Design review of a minibinder against 3-hydroxylacyl-ACP dehydratase

This site posed a mixed chemical problem: a largely nonpolar helical surface, flanked by acidic side chains and by loops with exposed backbone. A binder had to cover the greasy part while satisfying the polar groups around it. The target was a 3-hydroxylacyl-ACP dehydratase from Pseudomonadota, possibly one domain of it. All structures and binding outcomes here came from computation, not experiment.

Target sequence: MCLLDMVELWSKSEIVCRTSSHRFPDNPLRANGALGIGNGIEYAAQAMAVHGALLADQDETPAVGYLTSVRDVHWQRTRLDDISSDLTIRAERISGNNINILYNFAVLAEGATLLTGRASVMLNTENL

Starting binder, 80 residues: SPRKLRKIMVKAAMKVLEGRLKQAIPDENMTKAEMELLADQAKRMMKYFKKDVEKFGDKTMERIYKAVEKRYKQLLKKIN

A model of the two together, with the target as the first chain:
Amino acid sequence: MCLLDMVELWSKSEIVCRTSSHRFPDNPLRANGALGIGNGIEYAAQAMAVHGALLADQDETPAVGYLTSVRDVHWQRTRLDDISSDLTIRAERISGNNINILYNFAVLAEGATLLTGRASVMLNTENL
Amino acid sequence: SPRKLRKIMVKAAMKVLEGRLKQAIPDENMTKAEMELLADQAKRMMKYFKKDVEKFGDKTMERIYKAVEKRYKQLLKKIN
């Protein structure tokens, strides 16, 4: 399942996505009937993976990688499933090398920040 | 094209979700309740992945579906 509905914009350093899937009762990430705020990190991980794949499709990419660490996480809510508006997922590349890429990420609704953090993505060498 | 973009998005998302199921917590450190939750997530993911595989017919998506199915069966064995 892709948690993201669409890519609103993207560039070499940034991706912005929209979604309504946080409201879906059968969302695979729900536990005990709720979609906890921590699952916003999964939304960000998918956005970063989509960003890597889009760059790969343009023949300018490093490989698609996996999330290796998350730091500096701040949140304003305990759950996502009760938000009636769409979510915006933003990921912005801060720095990186041939092995690791550092992103800032945010999950927003109606202009309000719900979750922010910083994530490291390790490039998958098998795709090189 | 919109179909190509959607395929890229779905394939990237399936890879992320596969990784979550494989290595989120070492099996020896999971409680039965944690394994049951992960198995339920895998079951629900398989339902969506099956639709994605049927829609796109992509070999990478087929591989990921089979890997998630294998993980699901492994979790069921450990729960029981």

The binder's first helix lay along the target's helical stretch from Glu42 to Asp57, while its second met target Met1 and the loop from Asp26 to Arg30. Each candidate was compared with the baseline, the best design up to that point.

With M45F in the second helix, the complex was predicted to be far less stable. Binder Met45 had rested against target Pro28, and the variant had no reliable docked position. A rigid ring may fit poorly where a flexible chain could adapt.

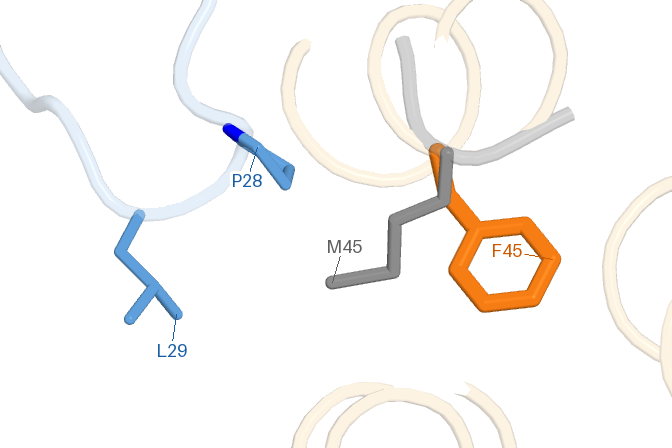
M45F near target Pro28 and Leu29, with the old side chain gray, the new one orange and target residues blue. Here and below, any dashes link polar atoms that lie close in one sampled model; some don't hold up in repeat predictions, and the text doesn't count them.

The A13L variant, altered in the first helix, was thought to be much less able to bind. Binder Ala13 had sat against target Cys2 and Gln46. Leucine touched Gln46 and Val50 instead, the binder shifted, and its Ala12 and Val16 lost target Ala49 and Ala45, respectively. The extra bulk probably pushed the helix out of place.

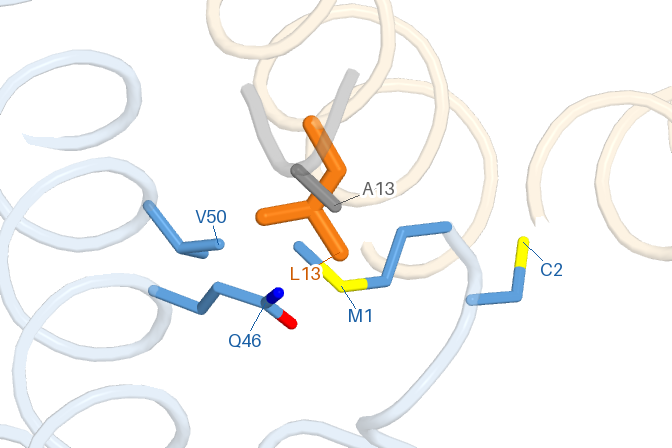
A13L with target Met1, Cys2, Gln46 and Val50.

For R20M, also in the first helix, predicted binding strength fell sharply. Binder Arg20 had formed a salt bridge with target Glu42, hydrogen-bonded to Asn39 and leaned on Leu29. Methionine offers neither the charge nor the hydrogen-bond donors, which may explain why no dependable pose emerged.

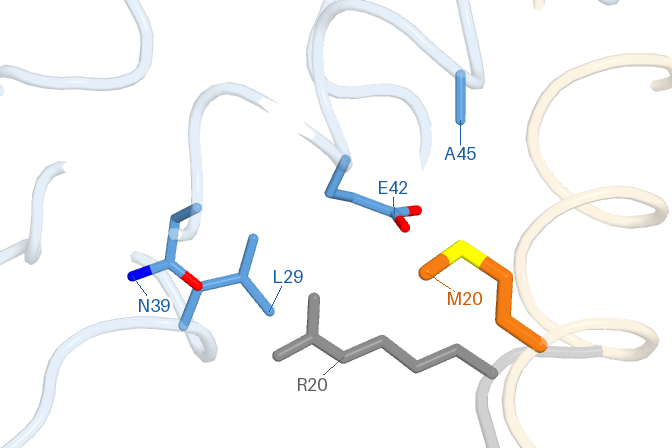
R20M with target Leu29, Asn39, Glu42 and Ala45.

L37M in the second helix was expected to leave the complex about as strong as before. Neither side chain made steady contact with the target, and the baseline stayed.

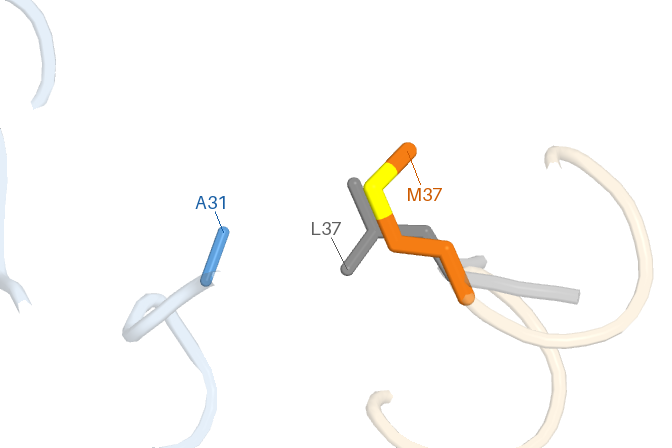
L37M near target Ala31.

With K4R, M9N and V16T together in the first helix, the modelled complex was far less stable. Binder Lys4 had paired with target Asp57, Met9 had nestled among Cys2, Leu4, Met6, Val7 and Val50, and Val16 had lain on Ala45 and Gln46. The variant could not be placed with confidence. Putting polar groups into nonpolar contacts was a plausible cause, though no substitution was isolated.

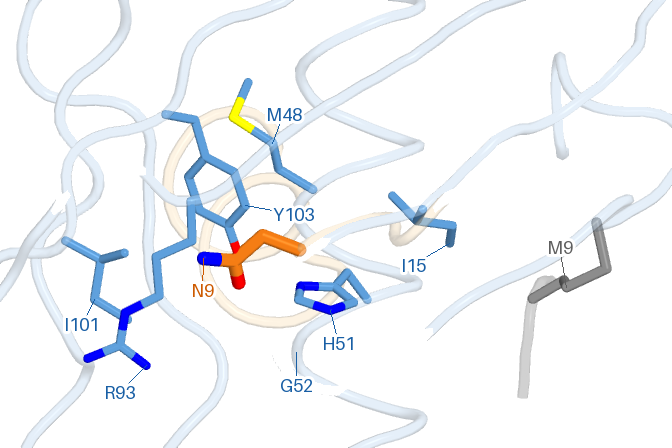
M9N, with the variant laid onto the earlier pose, and target Ile15, Met48, His51, Gly52, Arg93, Ile101 and Tyr103.

V16A alone was thought to leave the binder much less able to bind. No trustworthy pose remained, suggesting that alanine was too small to fill valine's place against target Ala45 and Gln46.

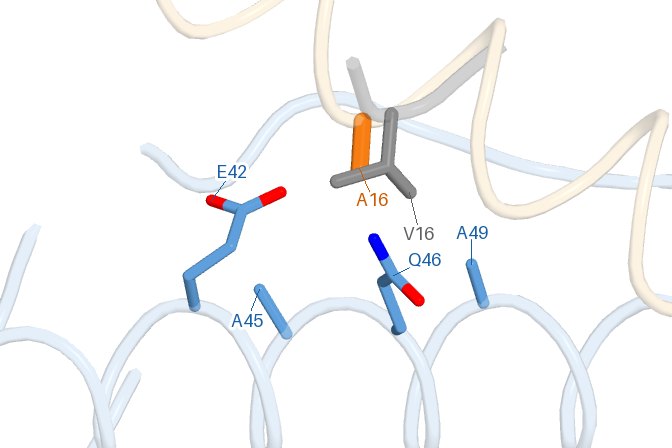
V16A with target Glu42, Ala45, Gln46 and Ala49.

For the candidate combining L17F, Q41Y and R44W, computed binding strength dropped steeply. Binder Leu17, in the first helix, had touched target Met1 and Glu42. In the second, Gln41 had grazed Pro28 and Leu29, and Arg44 had hydrogen-bonded to the backbone of Asn27, Pro28 and Arg30. The docking became uncertain, perhaps through crowding or lost hydrogen bonds, but the effects could not be separated.

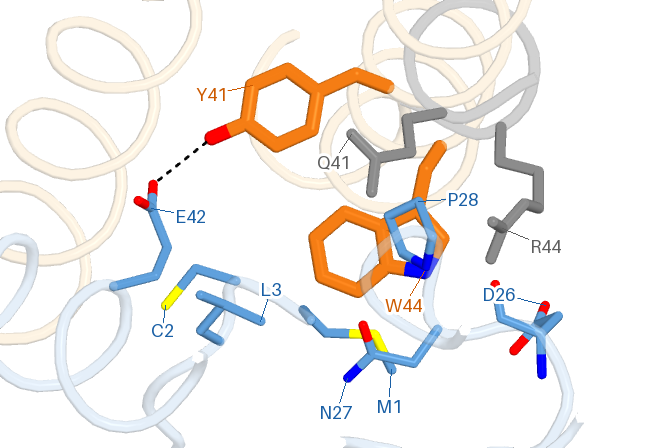
R44W and Q41Y with target Met1, Cys2, Leu3, Asp26, Asn27, Pro28 and Glu42.

V10I in the first helix, with M45F and Y48F in the second, was expected to weaken the complex greatly. Binder Ile10 met target Cys2 more fully than valine had, but Phe45 only brushed Pro28. Phe48 gained Cys2 and Leu3 while giving up tyrosine's hydrogen bond to Asp26. The added nonpolar contact apparently did not offset the losses.

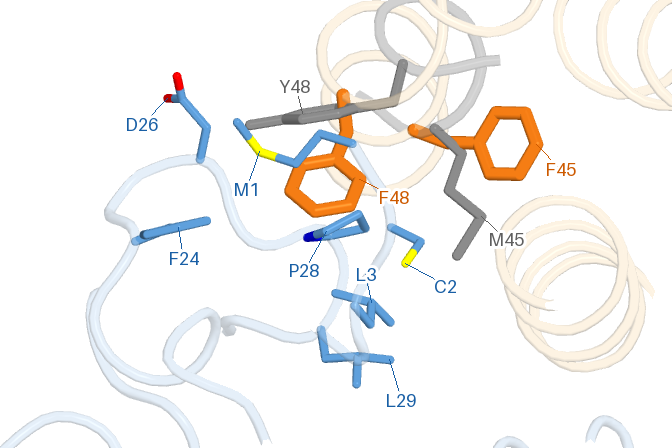
Y48F and M45F with target Met1, Cys2, Leu3, Phe24, Asp26, Pro28 and Leu29.

Once the binder acquired P2E and R3E in the first helix and L37I in the second, the predicted complex was much less stable. None of these positions steadily touched the target, before or after. Binder Ile8 lost target Ala53 and Asp57, but the contacts gave no clear cause.

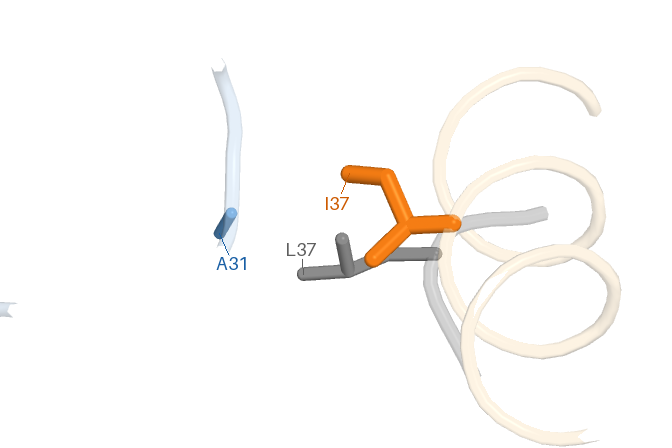
L37I near target Ala31.

The R44F variant was thought to be far less able to bind. Phenylalanine cannot donate the hydrogen bonds that binder Arg44 had made to the target's loop backbone, and no convincing pose was found. Both aromatic replacements tried here were consistent with a need for arginine's donors.

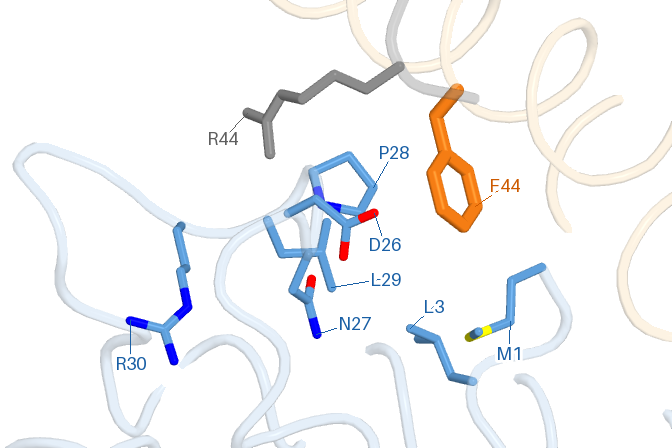
R44F with target Met1, Leu3 and Asp26 through Arg30.

For K15L in the first helix, predicted binding strength grew greatly. Binder Lys15 had made no steady contact, whereas leucine settled against target Pro62 and Val64, probably extending the buried nonpolar surface. Elsewhere, binder Leu5 gained target Val7, while Ile8 lost Ala53 and Asp57. This candidate became the baseline.

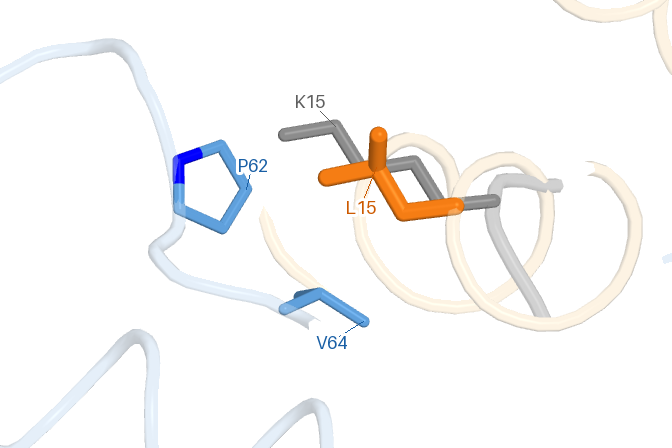
K15L with target Pro62 and Val64.

Y48F alone was expected to weaken the new baseline's complex severely. Binder Tyr48 had lain against target Met1 and Pro28 and hydrogen-bonded to Asp26, whereas phenylalanine kept only Met1. Binder Met45 also lost its hold on Met1 and Pro28. The hydroxyl thus seemed to help seat the second helix.

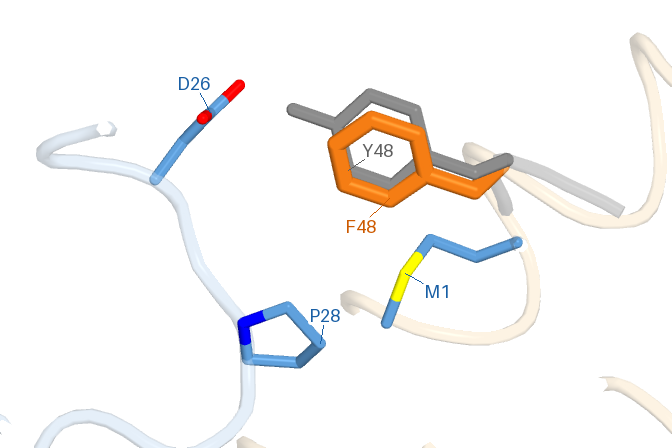
Y48F with target Met1, Asp26 and Pro28.

With K22E in the first helix, the complex was computed to be far less stable. Binder Lys22 had only skimmed target Asn124, and glutamate only skimmed Val64. Binder Tyr48 lost target Pro28, but these changes did little to explain so large an effect. Added negative charge may have suited this acidic target poorly.

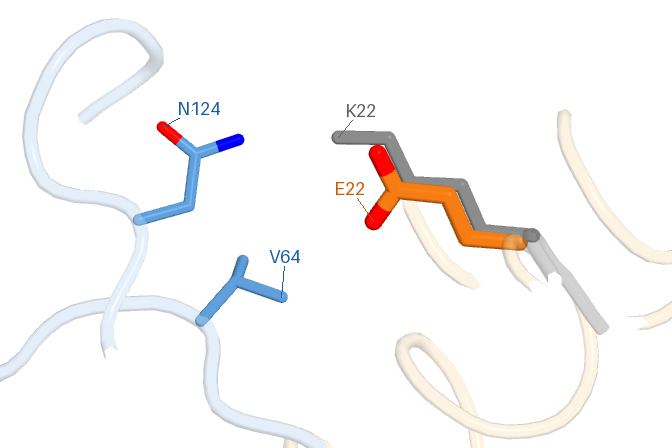
K22E with target Val64 and Asn124.

The A67I variant, altered in the third helix, was thought to be much less able to bind. Neither residue steadily touched the target, yet binder Arg6 and Met9 lost target Cys2. The effect was presumably indirect, perhaps through the binder's own packing.

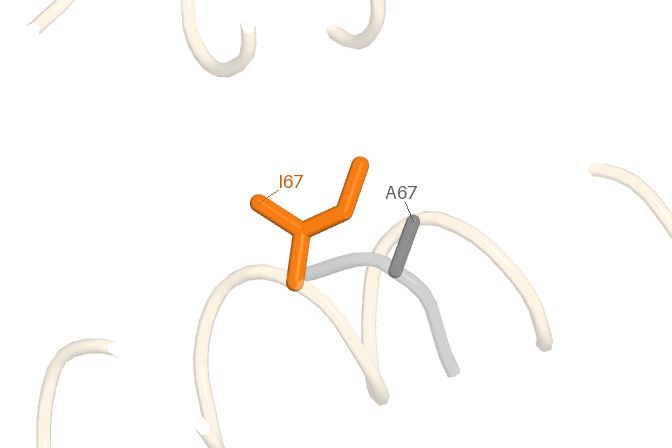
A67I, with the old binder laid onto the new pose and no target residue close enough to draw.

For V10I, G57K and R63K together, predicted binding strength grew. Binder position 10 still only grazed target Cys2, position 57 lay in a loop without steady contact, and position 63, in the third helix, lost a faint touch on Leu128. Elsewhere, binder Arg44 gained a hydrogen bond to the backbone of target Arg30, and Met9 traded Cys2 for Val7. No single substitution could be credited, and all were carried into the new baseline.

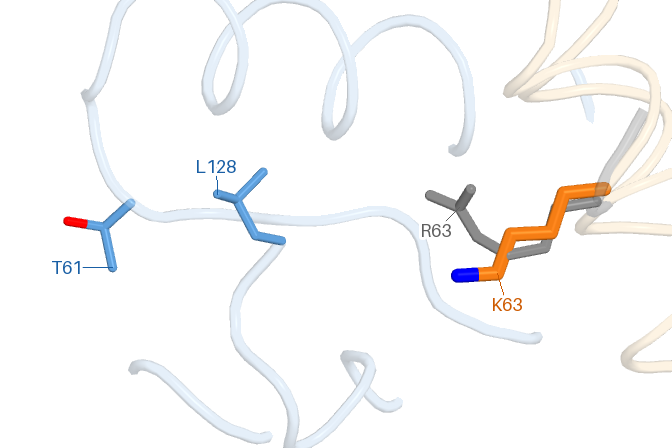
R63K with target Thr61 and Leu128.

A13L, tried on this baseline, was expected to weaken the complex greatly. Leucine kept target Cys2 and Gln46 and added Val50, but the binder again shifted, and its Arg6 lost target Cys2 and the Leu4 backbone. As before, there seemed to be too little room.

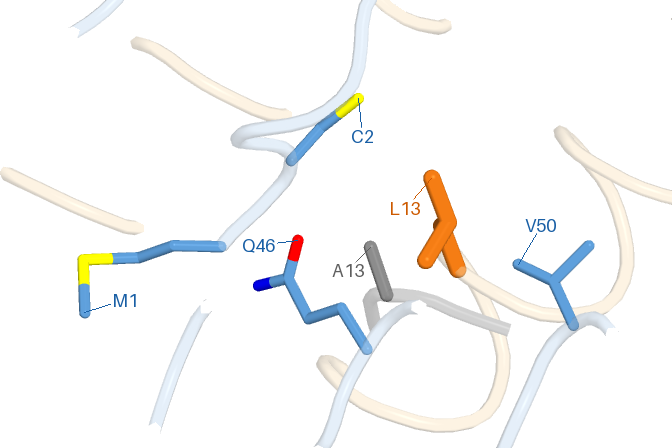
A13L with target Met1, Cys2, Gln46 and Val50.

With F49I in the second helix, the modelled complex was much less stable. Binder Phe49 had pressed against target Met1, which isoleucine hardly reached, and binder Gln41 lost target Leu29. The shorter, branched side chain probably covered the methionine too poorly.

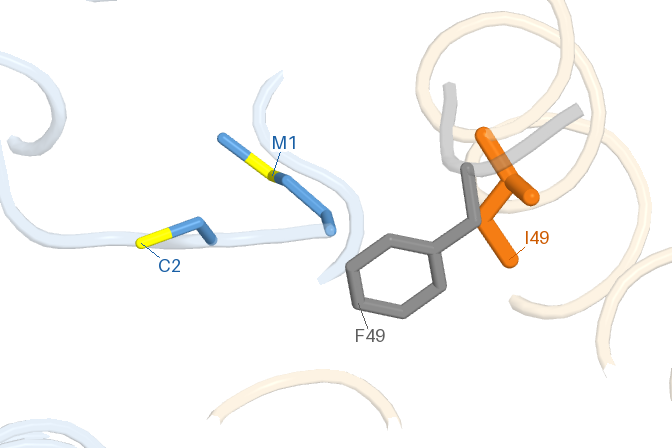
F49I with target Met1 and Cys2.

Combining G19A in the first helix with M45F and Y48F was thought to leave the binder far less able to bind. Binder position 19 lost its slight touch on target Tyr66. Phe45 lacked the backbone hydrogen bond to Met1 and only brushed Pro28, while Phe48 again gained Cys2 and Leu3 but lost Asp26. Each phenylalanine had already fared badly alone, making them the likely causes.

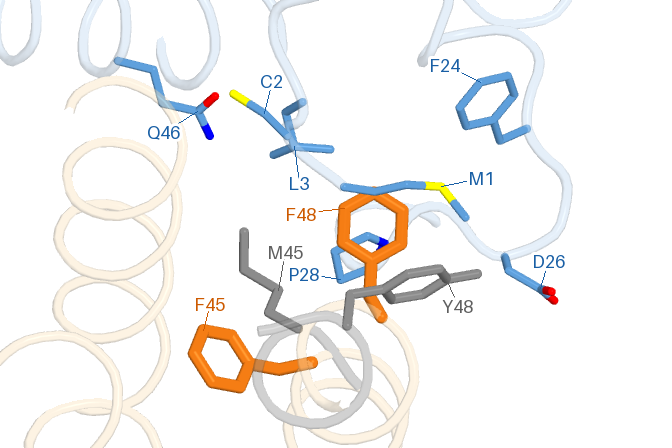
Y48F and M45F with target Met1, Cys2, Leu3, Phe24, Asp26, Pro28 and Gln46.

For G19A alone, predicted binding strength stayed about the same. The new methyl group rested on target Tyr66, to which binder Lys22 also gained a hydrogen bond. These contacts brought no clear benefit, and the baseline stayed.

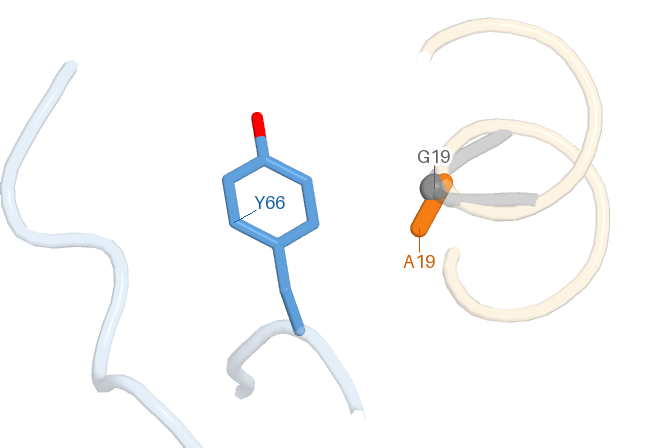
G19A with target Tyr66.

The best design carried V10I, K15L, G57K and R63K. It was predicted to bind far better than the start, with a confidently modelled interface.

Final binder: SPRKLRKIMIKAAMLVLEGRLKQAIPDENMTKAEMELLADQAKRMMKYFKKDVEKFKDKTMEKIYKAVEKRYKQLLKKIN

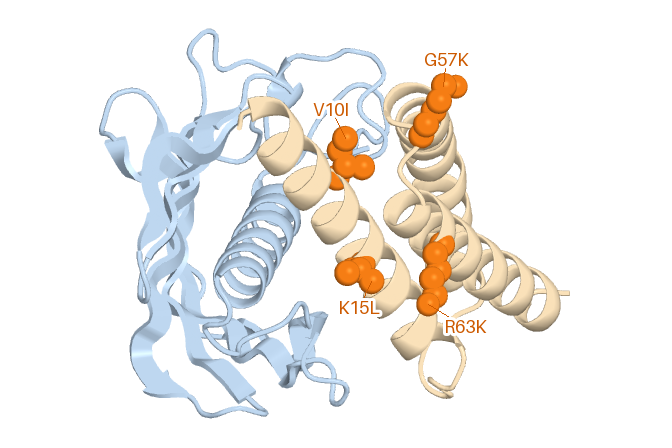
The final complex, with the target pale blue, the binder pale orange and side chains that differ from the start as orange spheres.

The predictions favored a closely fitted, nonpolar face on the binder's first helix: small Ala13 against target Cys2 and Gln46, Val16 against Ala45 and Gln46, and Leu15 reaching Val64. Binder Ile8, Met9 and Ala12 covered more of the target helix, though none was varied alone. Around that face, the predictions favored specific polar partners: binder Arg20 for target Glu42, Arg44 for the loop backbone at Asn27, Pro28 and Arg30, and the Tyr48 hydroxyl for Asp26. Flexible Met45 and aromatic Phe49 suited target Pro28 and Met1, respectively.

They disfavored leucine at binder position 13, alanine at 16, phenylalanine at 45, isoleucine at 49 and nonpolar replacements for those polar partners. Both candidates that added glutamate to the first helix fared badly, as did A67I away from the interface, so positions with little target contact were not necessarily free to change.